# Reading Substitutions at a Minibinder Interface with YbeY

The target is the endoribonuclease YbeY from Synergistaceae.

Target sequence: MKAVIRCGLSCEACALSEEKLQRLEKIFSEYLEGKKLLPEAVVECEISLVLANADKMAEMNAEYRKTSGPTDVLSFPMWEDGRGGFAPPEGWASLPLGDIIVCPEIVAKNAEENEKSAESETALVICHGFLHLLGFDHADDGEREAMWRAQDSLVARFLEEEVRENGA

Starting binder sequence: NSSEEEERLERLKRQVERMRKIIEEFDETYEKKSDGKEDDVVDRFFRKRKKRAEKAYEELLSALKKAIRKMEQ

Predicted starting complex, target first:
Amino acid sequence: MKAVIRCGLSCEACALSEEKLQRLEKIFSEYLEGKKLLPEAVVECEISLVLANADKMAEMNAEYRKTSGPTDVLSFPMWEDGRGGFAPPEGWASLPLGDIIVCPEIVAKNAEENEKSAESETALVICHGFLHLLGFDHADDGEREAMWRAQDSLVARFLEEEVRENGA
Amino acid sequence: NSSEEEERLERLKRQVERMRKIIEEFDETYEKKSDGKEDDVVDRFFRKRKKRAEKAYEELLSALKKAIRKMEQ
């Protein structure tokens, strides 16, 4: 099974190169297989990635999330069920998971405030969005902790691959 | 078997309803505010999201109809 990230804008605009997005694809593919989260028929899943400026992000926040102001990332899952789970259709070889919308301006600001690279922060918010597409939430303390652990694991793997590729 | 088919039927009903809600949310949000411009990358992405939901809705609805007919036998 292969996870594919389809970006609507240049990878340079999201502070990740095409090679770094492909690294995330590999990490997501391995995560999905290791957790057995997709039906067996799925050979490819698709993640749509969009970049939006702060004004547009604020508009989407107000309209779709009923909250004010811009945010660094929004996620639009397709397979949320009404019971807080992840319920994709069975028997589909190609499965769209939904959309992740990233605001590069906010990500860059957060990276500076947290003393992290824009690349590391961008990877973090894409991992966060990916987990939301799978039905993860942070509405209570238990869900928040579970999501944080999964997110930290994905980001750690992204950074480990960075060191390996640079030190080879 | 009958319990498995009933569970599958209920899952299909929920998935159909989920796709319908995605389509309705888009129509309500963008048809009220759209002035016909399509140069915004984000607007194009939400239109693609609607189109994927419409395609999924048709496929899931077809599967649901088949499951209902099978249960009626």

The structures and binding effects below are all computed: reasonable estimates from prediction, none of them measured.

## Q15E + D43Q

Here Q15E + D43Q was predicted to lower binding by a wide margin, so the starting design remained the running best. Q15, on binder helix 1, had used its side chain to hydrogen-bond to the backbone of target A87 and P88 while packing against P89. E15 kept only the P89 contact. On helix 2, D43 had formed a salt bridge with target K56, and Q43 made no steady contact. Both substitutions gave up a polar link, which may explain the drop, but the pair cannot be split into separate effects.

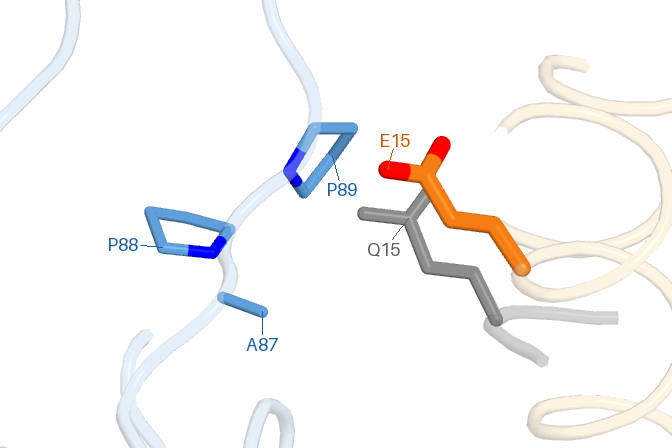
Binder Q15E beside target A87, P88 and P89, with the old side chain in gray, the new one in orange and the target's residues in blue. Only one of the repeated predictions is pictured each time, with dashes for its possible hydrogen bonds; the text counts only contacts that most of the models share.

## E59W + L60I

E59W + L60I against the running best: predicted worse, and not carried forward. Both positions sit on helix 2, near the target loop that holds W92. Binder E59 had packed on W92; W59 spread over P89, E90, G91 and W92. L60 had touched W79 and W92, while I60 packed on W79 and P89. The larger aromatic surface therefore gained contacts without a predicted benefit. The contacts do not explain why, and the two substitutions were not tested apart.

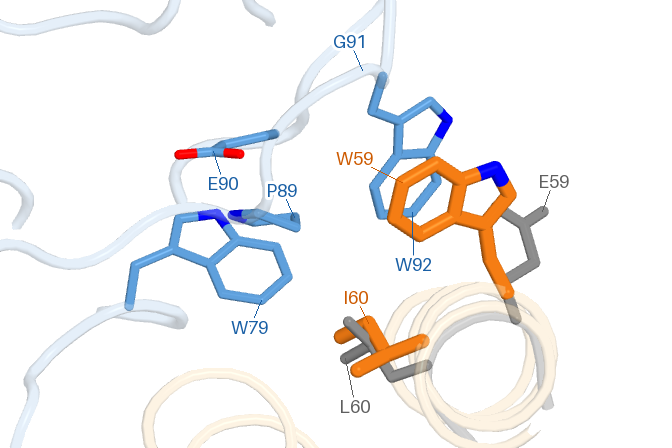
Binder E59W and L60I beside target W79, P89, E90, G91 and W92.

## I22M + V42D

By the predictions, I22M + V42D appeared to compromise binding, and the running best stood. On helix 1, position 22 made only light contact with target P77 and M78 before and after. On helix 2, V42 had packed on A52, K56 and M60. D42 kept K56 and added a salt bridge to it, but lost A52 and M60 and brought its negative charge near the target's own E59. A plausible reading is that a charged side chain suits this largely nonpolar spot poorly, even with a lysine in reach.

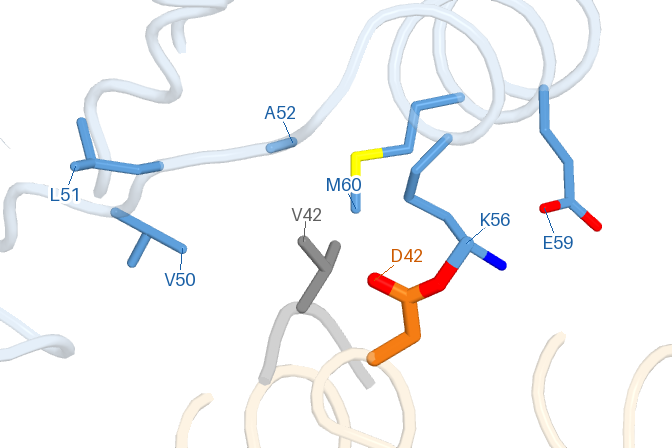
Binder V42D beside target V50, L51, A52, K56, E59 and M60.

## D43N + L60I

Here D43N + L60I was predicted to keep binding about steady, so the candidate did not replace the running best. On helix 2, N43 lost the salt bridge that D43 had made with target K56 and gained no steady contact in return. Further along the same helix, I60 packed on W79 and W92 just as L60 had. Leucine and isoleucine are equally greasy and similar in size, which fits the unchanged packing. The lost salt bridge came at no visible net cost in this pairing.

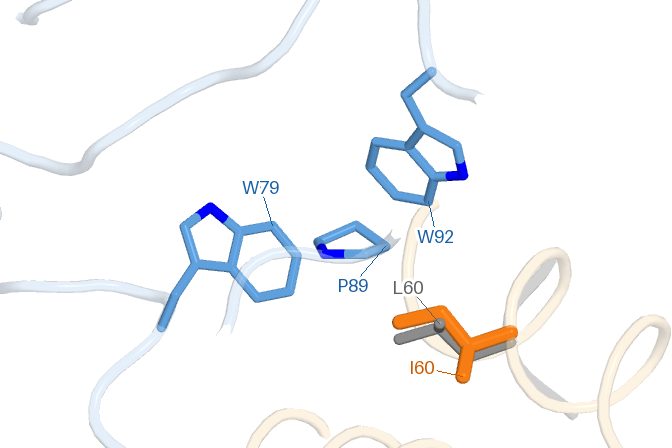
Binder L60I beside target W79, P89 and W92.

## T29I + E59I

T29I + E59I against the running best: predicted better, and this candidate became the new running best. T29, near the end of helix 1, had packed on target Y64; I29 reached both E63 and Y64. On helix 2, I59 kept the contact with W92 that binder E59 had made. Nearby, binder K33 gained a salt bridge with the target's E59, although it also came close to the like-charged K56. Greasier side chains beside Y64 and W92 may have helped, but the gain belongs to the pair.

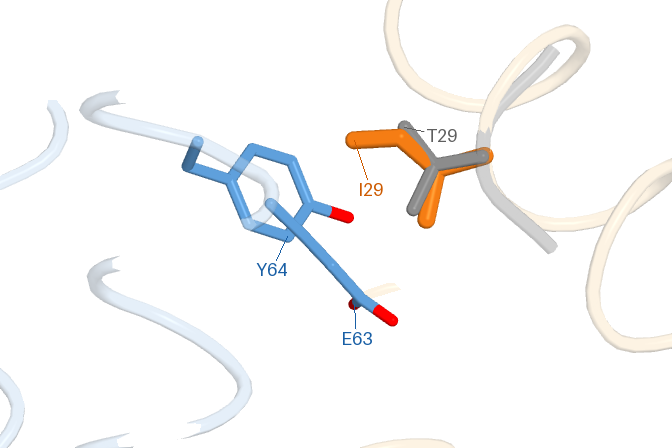
Binder T29I beside target E63 and Y64.

## R18Q + R52K

By the predictions, R18Q + R52K appeared to boost binding, and both substitutions were carried forward. On helix 1, R18 had paired with target E80 in a salt bridge and hydrogen-bonded through its side chain to the backbone of P77 and M78. Q18 kept a single hydrogen bond to E80. On helix 2, R52 had bridged to D99; K52 bridged to E46 instead, and both packed on P96. Since this amounts to fewer contacts at one site and an exchange of partners at the other, the contacts do not explain the improvement.

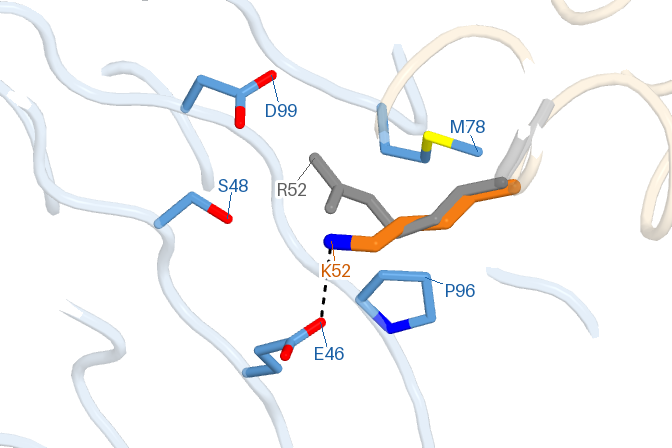
Binder R52K beside target E46, S48, M78, P96 and D99.

## Q18N + E25V

Here Q18N + E25V was predicted to lower binding sharply, and the running best was kept. Both positions lie on helix 1. Q18 had hydrogen-bonded to target E80, whereas the shorter N18 only grazed E80, D81 and G82. V25 still packed on Y64, as E25 had. The whole binder also shifted: Q15 lost its hydrogen bond to the backbone of P88, and M19 lost its packing on W79. Losing the polar link at E80 may have contributed, but the shift and the second substitution prevent a firm assignment.

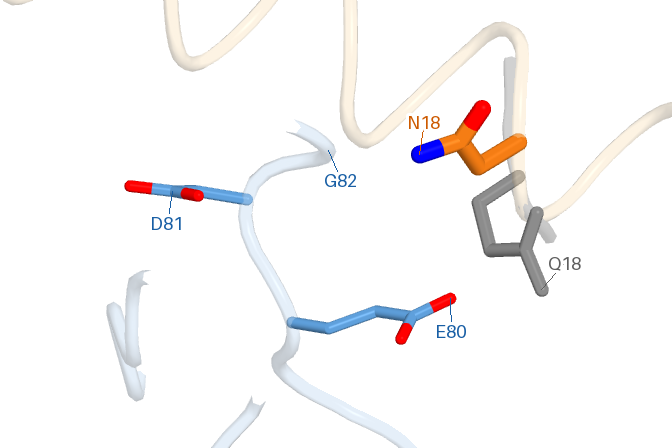
Binder Q18N beside target E80, D81 and G82, with the old binder laid onto the new pose.

## Q18T + I59K

Q18T + I59K against the running best: predicted about equal, so neither substitution was adopted. T18 exchanged the hydrogen bond between Q18 and target E80 for one from its side chain to the backbone of E80. On helix 2, K59 still packed on W92, as I59 had. A small polar side chain at position 18 could thus keep a link to E80, which fits the steady result. Lysine's long carbon chain may likewise have preserved the contact with the tryptophan.

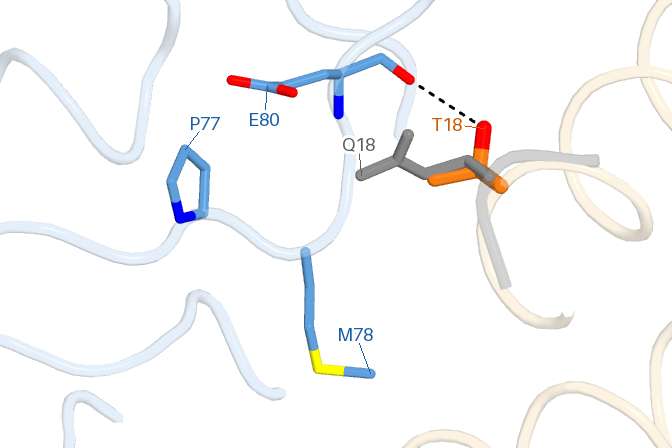
Binder Q18T beside target P77, M78 and E80.

## E25Y + L60I

By the predictions, E25Y + L60I appeared to compromise binding, leaving the running best in place. On helix 1, Y25 kept the packing on target Y64 and added a side-chain hydrogen bond to the backbone of E63. On helix 2, L60 had been only lightly in contact with W79, P89 and W92, and I60 packed on W79 and W92. Both sites looked at least as well engaged as before. Elsewhere V41 lost G8 and V42 lost V50, but these small changes do not clearly account for the result.

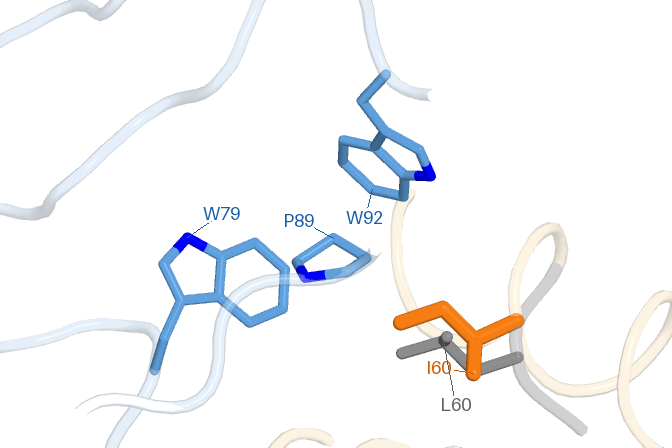
Binder L60I beside target W79, P89 and W92.

## Q15I + V41H

Here Q15I + V41H was predicted to lower binding, and the candidate was set aside. I15 packed on target W79, A87 and P89, but could not replace the hydrogen bonds that Q15 had made to the backbone of A87 and P88. At the start of helix 2, V41 had packed on G8 and S10. H41 moved to L9 and formed a side-chain hydrogen bond to the backbone of L51. Leaving the backbone at A87 and P88 without its polar partner is a likely cost, though the histidine may share the blame.

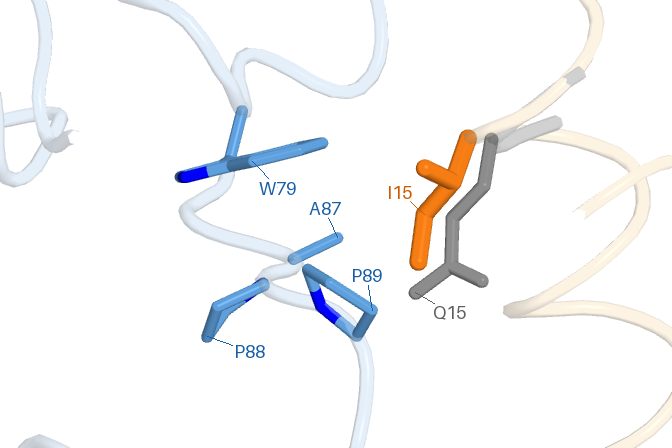
Binder Q15I beside target W79, A87, P88 and P89.

## Q15I + F45S

Q15I + F45S against the running best: predicted far worse, with no change to the design carried forward. F45, on helix 2, had packed on target G8, S48 and V50, while Q15 had held the backbone of A87 and P88. With both replaced, the prediction no longer settled on a reliable placement for the binder, so no new contacts can be read. Serine is small and polar, and losing the phenylalanine's bulk probably weakened the packing against the strands.

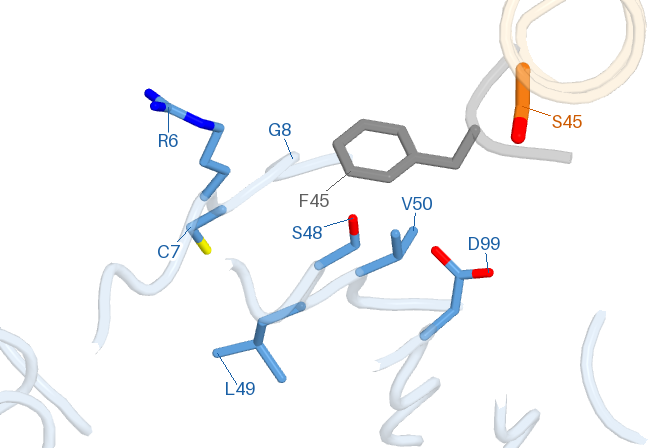
Binder F45S beside target R6, C7, G8, S48, L49, V50 and D99, with the variant laid onto the earlier design's pose.

## Q15V + F45L

By the predictions, Q15V + F45L appeared to compromise binding, and the running best was unchanged. V15 packed on target W79 but lost the hydrogen bonds to the backbone of A87 and P88. L45 kept V50 and met D99, yet gave up G8 and S48. Leucine is greasy, but it lacks phenylalanine's broad flat ring, which may be why it covered less of the strand surface. Either substitution could have contributed to the loss.

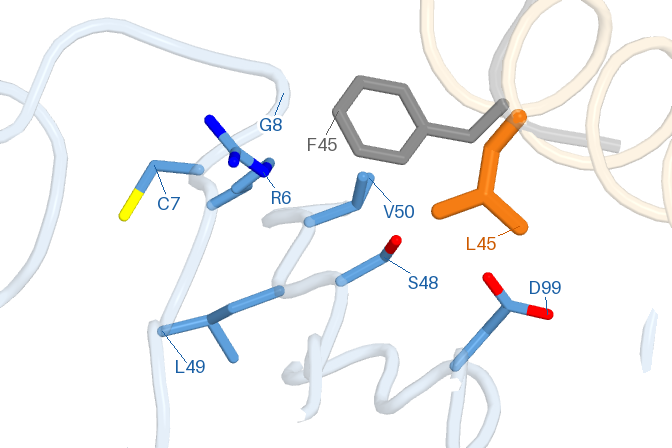
Binder F45L beside target R6, C7, G8, S48, L49, V50 and D99.

## I29F + K52E

Here I29F + K52E was predicted to lower binding, and neither substitution was kept. F29 packed on target E63 and Y64, just as I29 had. On helix 2 the change was starker: K52 had formed a salt bridge with E46 and packed on P96, while binder E52 set a negative charge near that same glutamate. Repulsion in place of attraction is the simplest reading, though the phenylalanine's effect was not isolated.

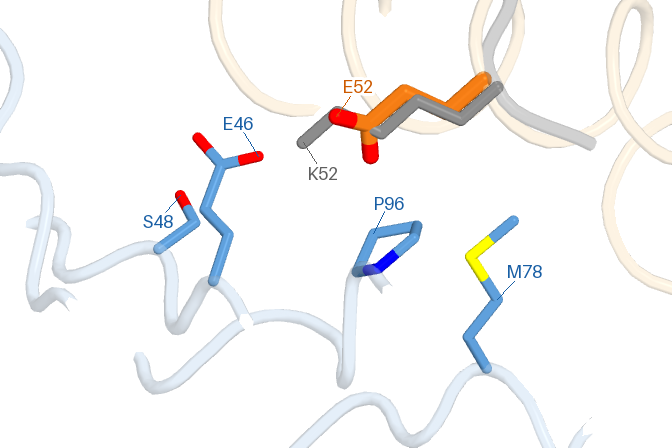
Binder K52E beside target E46, S48, M78 and P96.

## F45H + R49D

F45H + R49D against the running best: predicted far worse, so the earlier design was retained. Both residues sit on helix 2. F45 had packed on target G8, S48 and V50. R49 had paired with D99, packed on F76 and hydrogen-bonded through its side chain to the backbone of F76 and P77. Neither H45 nor D49 made steady contact, and the binder settled in a different pose. Reversing the charge opposite D99 while removing a large greasy ring plausibly undid the original placement.

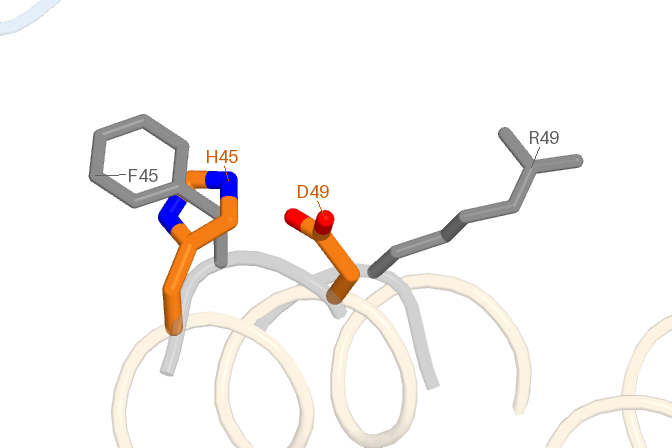
Binder F45H and R49D, with the old binder laid onto the new pose and no target residue close enough to be drawn.

## R14M + K52E

By the predictions, R14M + K52E appeared to compromise binding, and the running best held. On helix 1, R14 had sat near the like-charged target R83; M14 removed that clash of charges but only grazed D81. On helix 2, E52 lost the salt bridge of K52 with E46 and touched M78 and P96 lightly. Losing the positive charge near E46 may have outweighed any relief at R83, although the pair leaves this open.

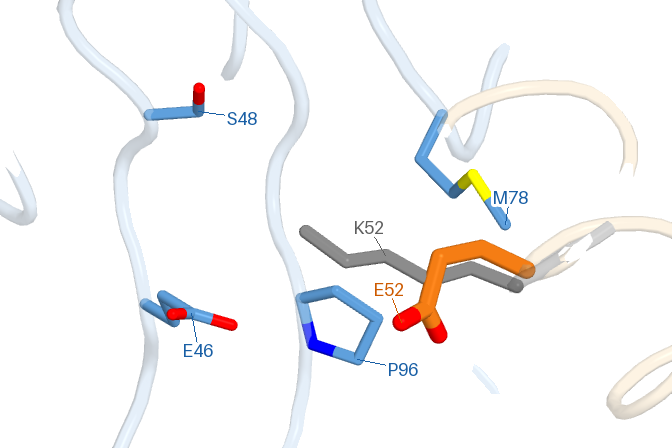
Binder K52E beside target E46, S48, M78 and P96.

## E17A + R49F

Here E17A + R49F was predicted to lower binding by a wide margin, and the running best stayed as it was. Position 17, on helix 1, made no steady target contact before or after. F49 packed on target F76, M78, G98 and D99, but surrendered the salt bridge of R49 with D99 and its hydrogen bonds to the backbone of F76 and P77. Packing alone probably could not make up for the missing charge and polar links.

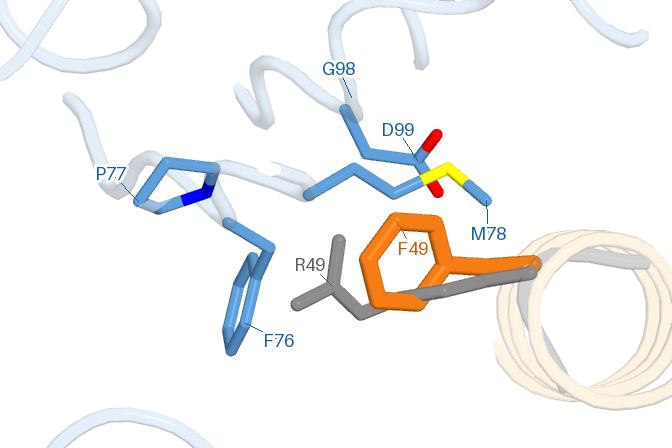
Binder R49F beside target F76, P77, M78, G98 and D99.

## Y30I + F46L

Y30I + F46L against the running best: predicted worse, and not adopted. Y30, on helix 1, had only brushed target Y64, and I30 made no steady contact. On helix 2, F46 had packed on M60, Y64, F76 and I101, whereas L46 retained only M60. The smaller side chain probably left part of this greasy patch uncovered. I29 also lost its packing on Y64, so the damage may not come from position 46 alone.

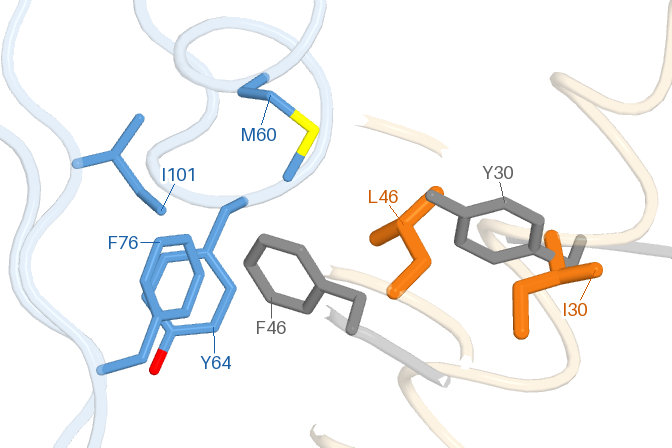
Binder Y30I and F46L beside target M60, Y64, F76 and I101.

## K33R + F46M

By the predictions, K33R + F46M appeared to boost binding, and the candidate became the new running best. In the loop between the helices, R33 kept the salt bridge of K33 with the target's E59 and added one with E63, despite still lying near K56. On helix 2, M46 held M60, Y64 and F76, losing only I101 from the set F46 had touched. The extra acidic partner may have helped, as may methionine's long, greasy side chain, but the two were not separated.

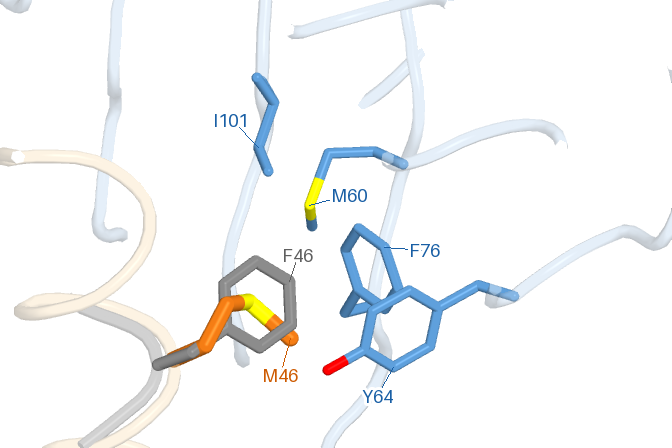
Binder F46M beside target M60, Y64, F76 and I101.

## The Best Design

The overall best was this K33R + F46M candidate, predicted to bind far better than the start. It carries T29I, E59I, R18Q, R52K, K33R and F46M.

Final binder sequence: NSSEEEERLERLKRQVEQMRKIIEEFDEIYEKRSDGKEDDVVDRFMRKRKKKAEKAYEILLSALKKAIRKMEQ

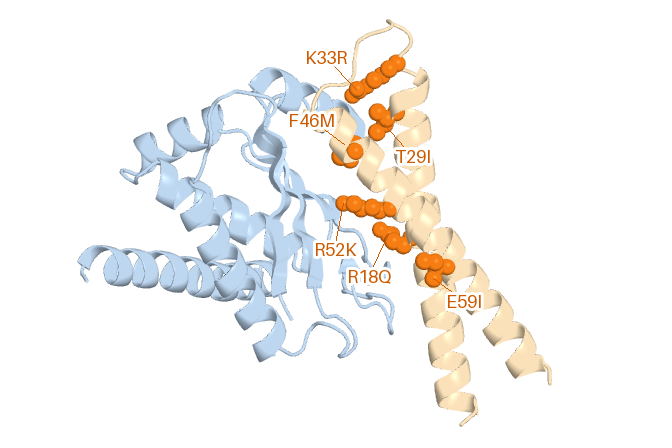
The whole final complex, with the target in pale blue, the binder in pale orange and the side chains that differ from the start as orange spheres.

## What This Target Wants from a Binder

The predictions favor a greasy, well-filled core on helix 2. Position 45 calls for phenylalanine against target G8, S48 and V50: serine, leucine and histidine all appeared in losing candidates. Position 46 needs a side chain long enough to cover M60, Y64 and F76, as methionine and phenylalanine did and leucine did not. Position 42 favors valine over aspartate.

Around that core, charge and polarity matter. Arginine at position 49 answers D99 and the backbone of F76 and P77; both aspartate and phenylalanine accompanied large losses. Position 52 favors a positive charge, since glutamate there twice accompanied a loss. Position 15 favors glutamine, whose side chain reaches the backbone of A87 and P88; glutamate, isoleucine and valine all lost that link. In the loop, arginine at position 33 suits the acidic pair E59 and E63.

Other sites are looser. At position 18, glutamine or threonine can meet E80, while asparagine came with a large loss. Isoleucine suits position 29 beside Y64, and isoleucine or lysine can pack on W92 from position 59. At position 60, leucine and isoleucine look similar, and the salt bridge from D43 to K56 may be dispensable.

The main things to avoid are negative charge near E46 or D99, greasy replacements that abandon backbone hydrogen bonds, and small or polar side chains in the core. Most of these substitutions were tested in pairs, so each lesson is a lead for a single-substitution test, not a settled rule.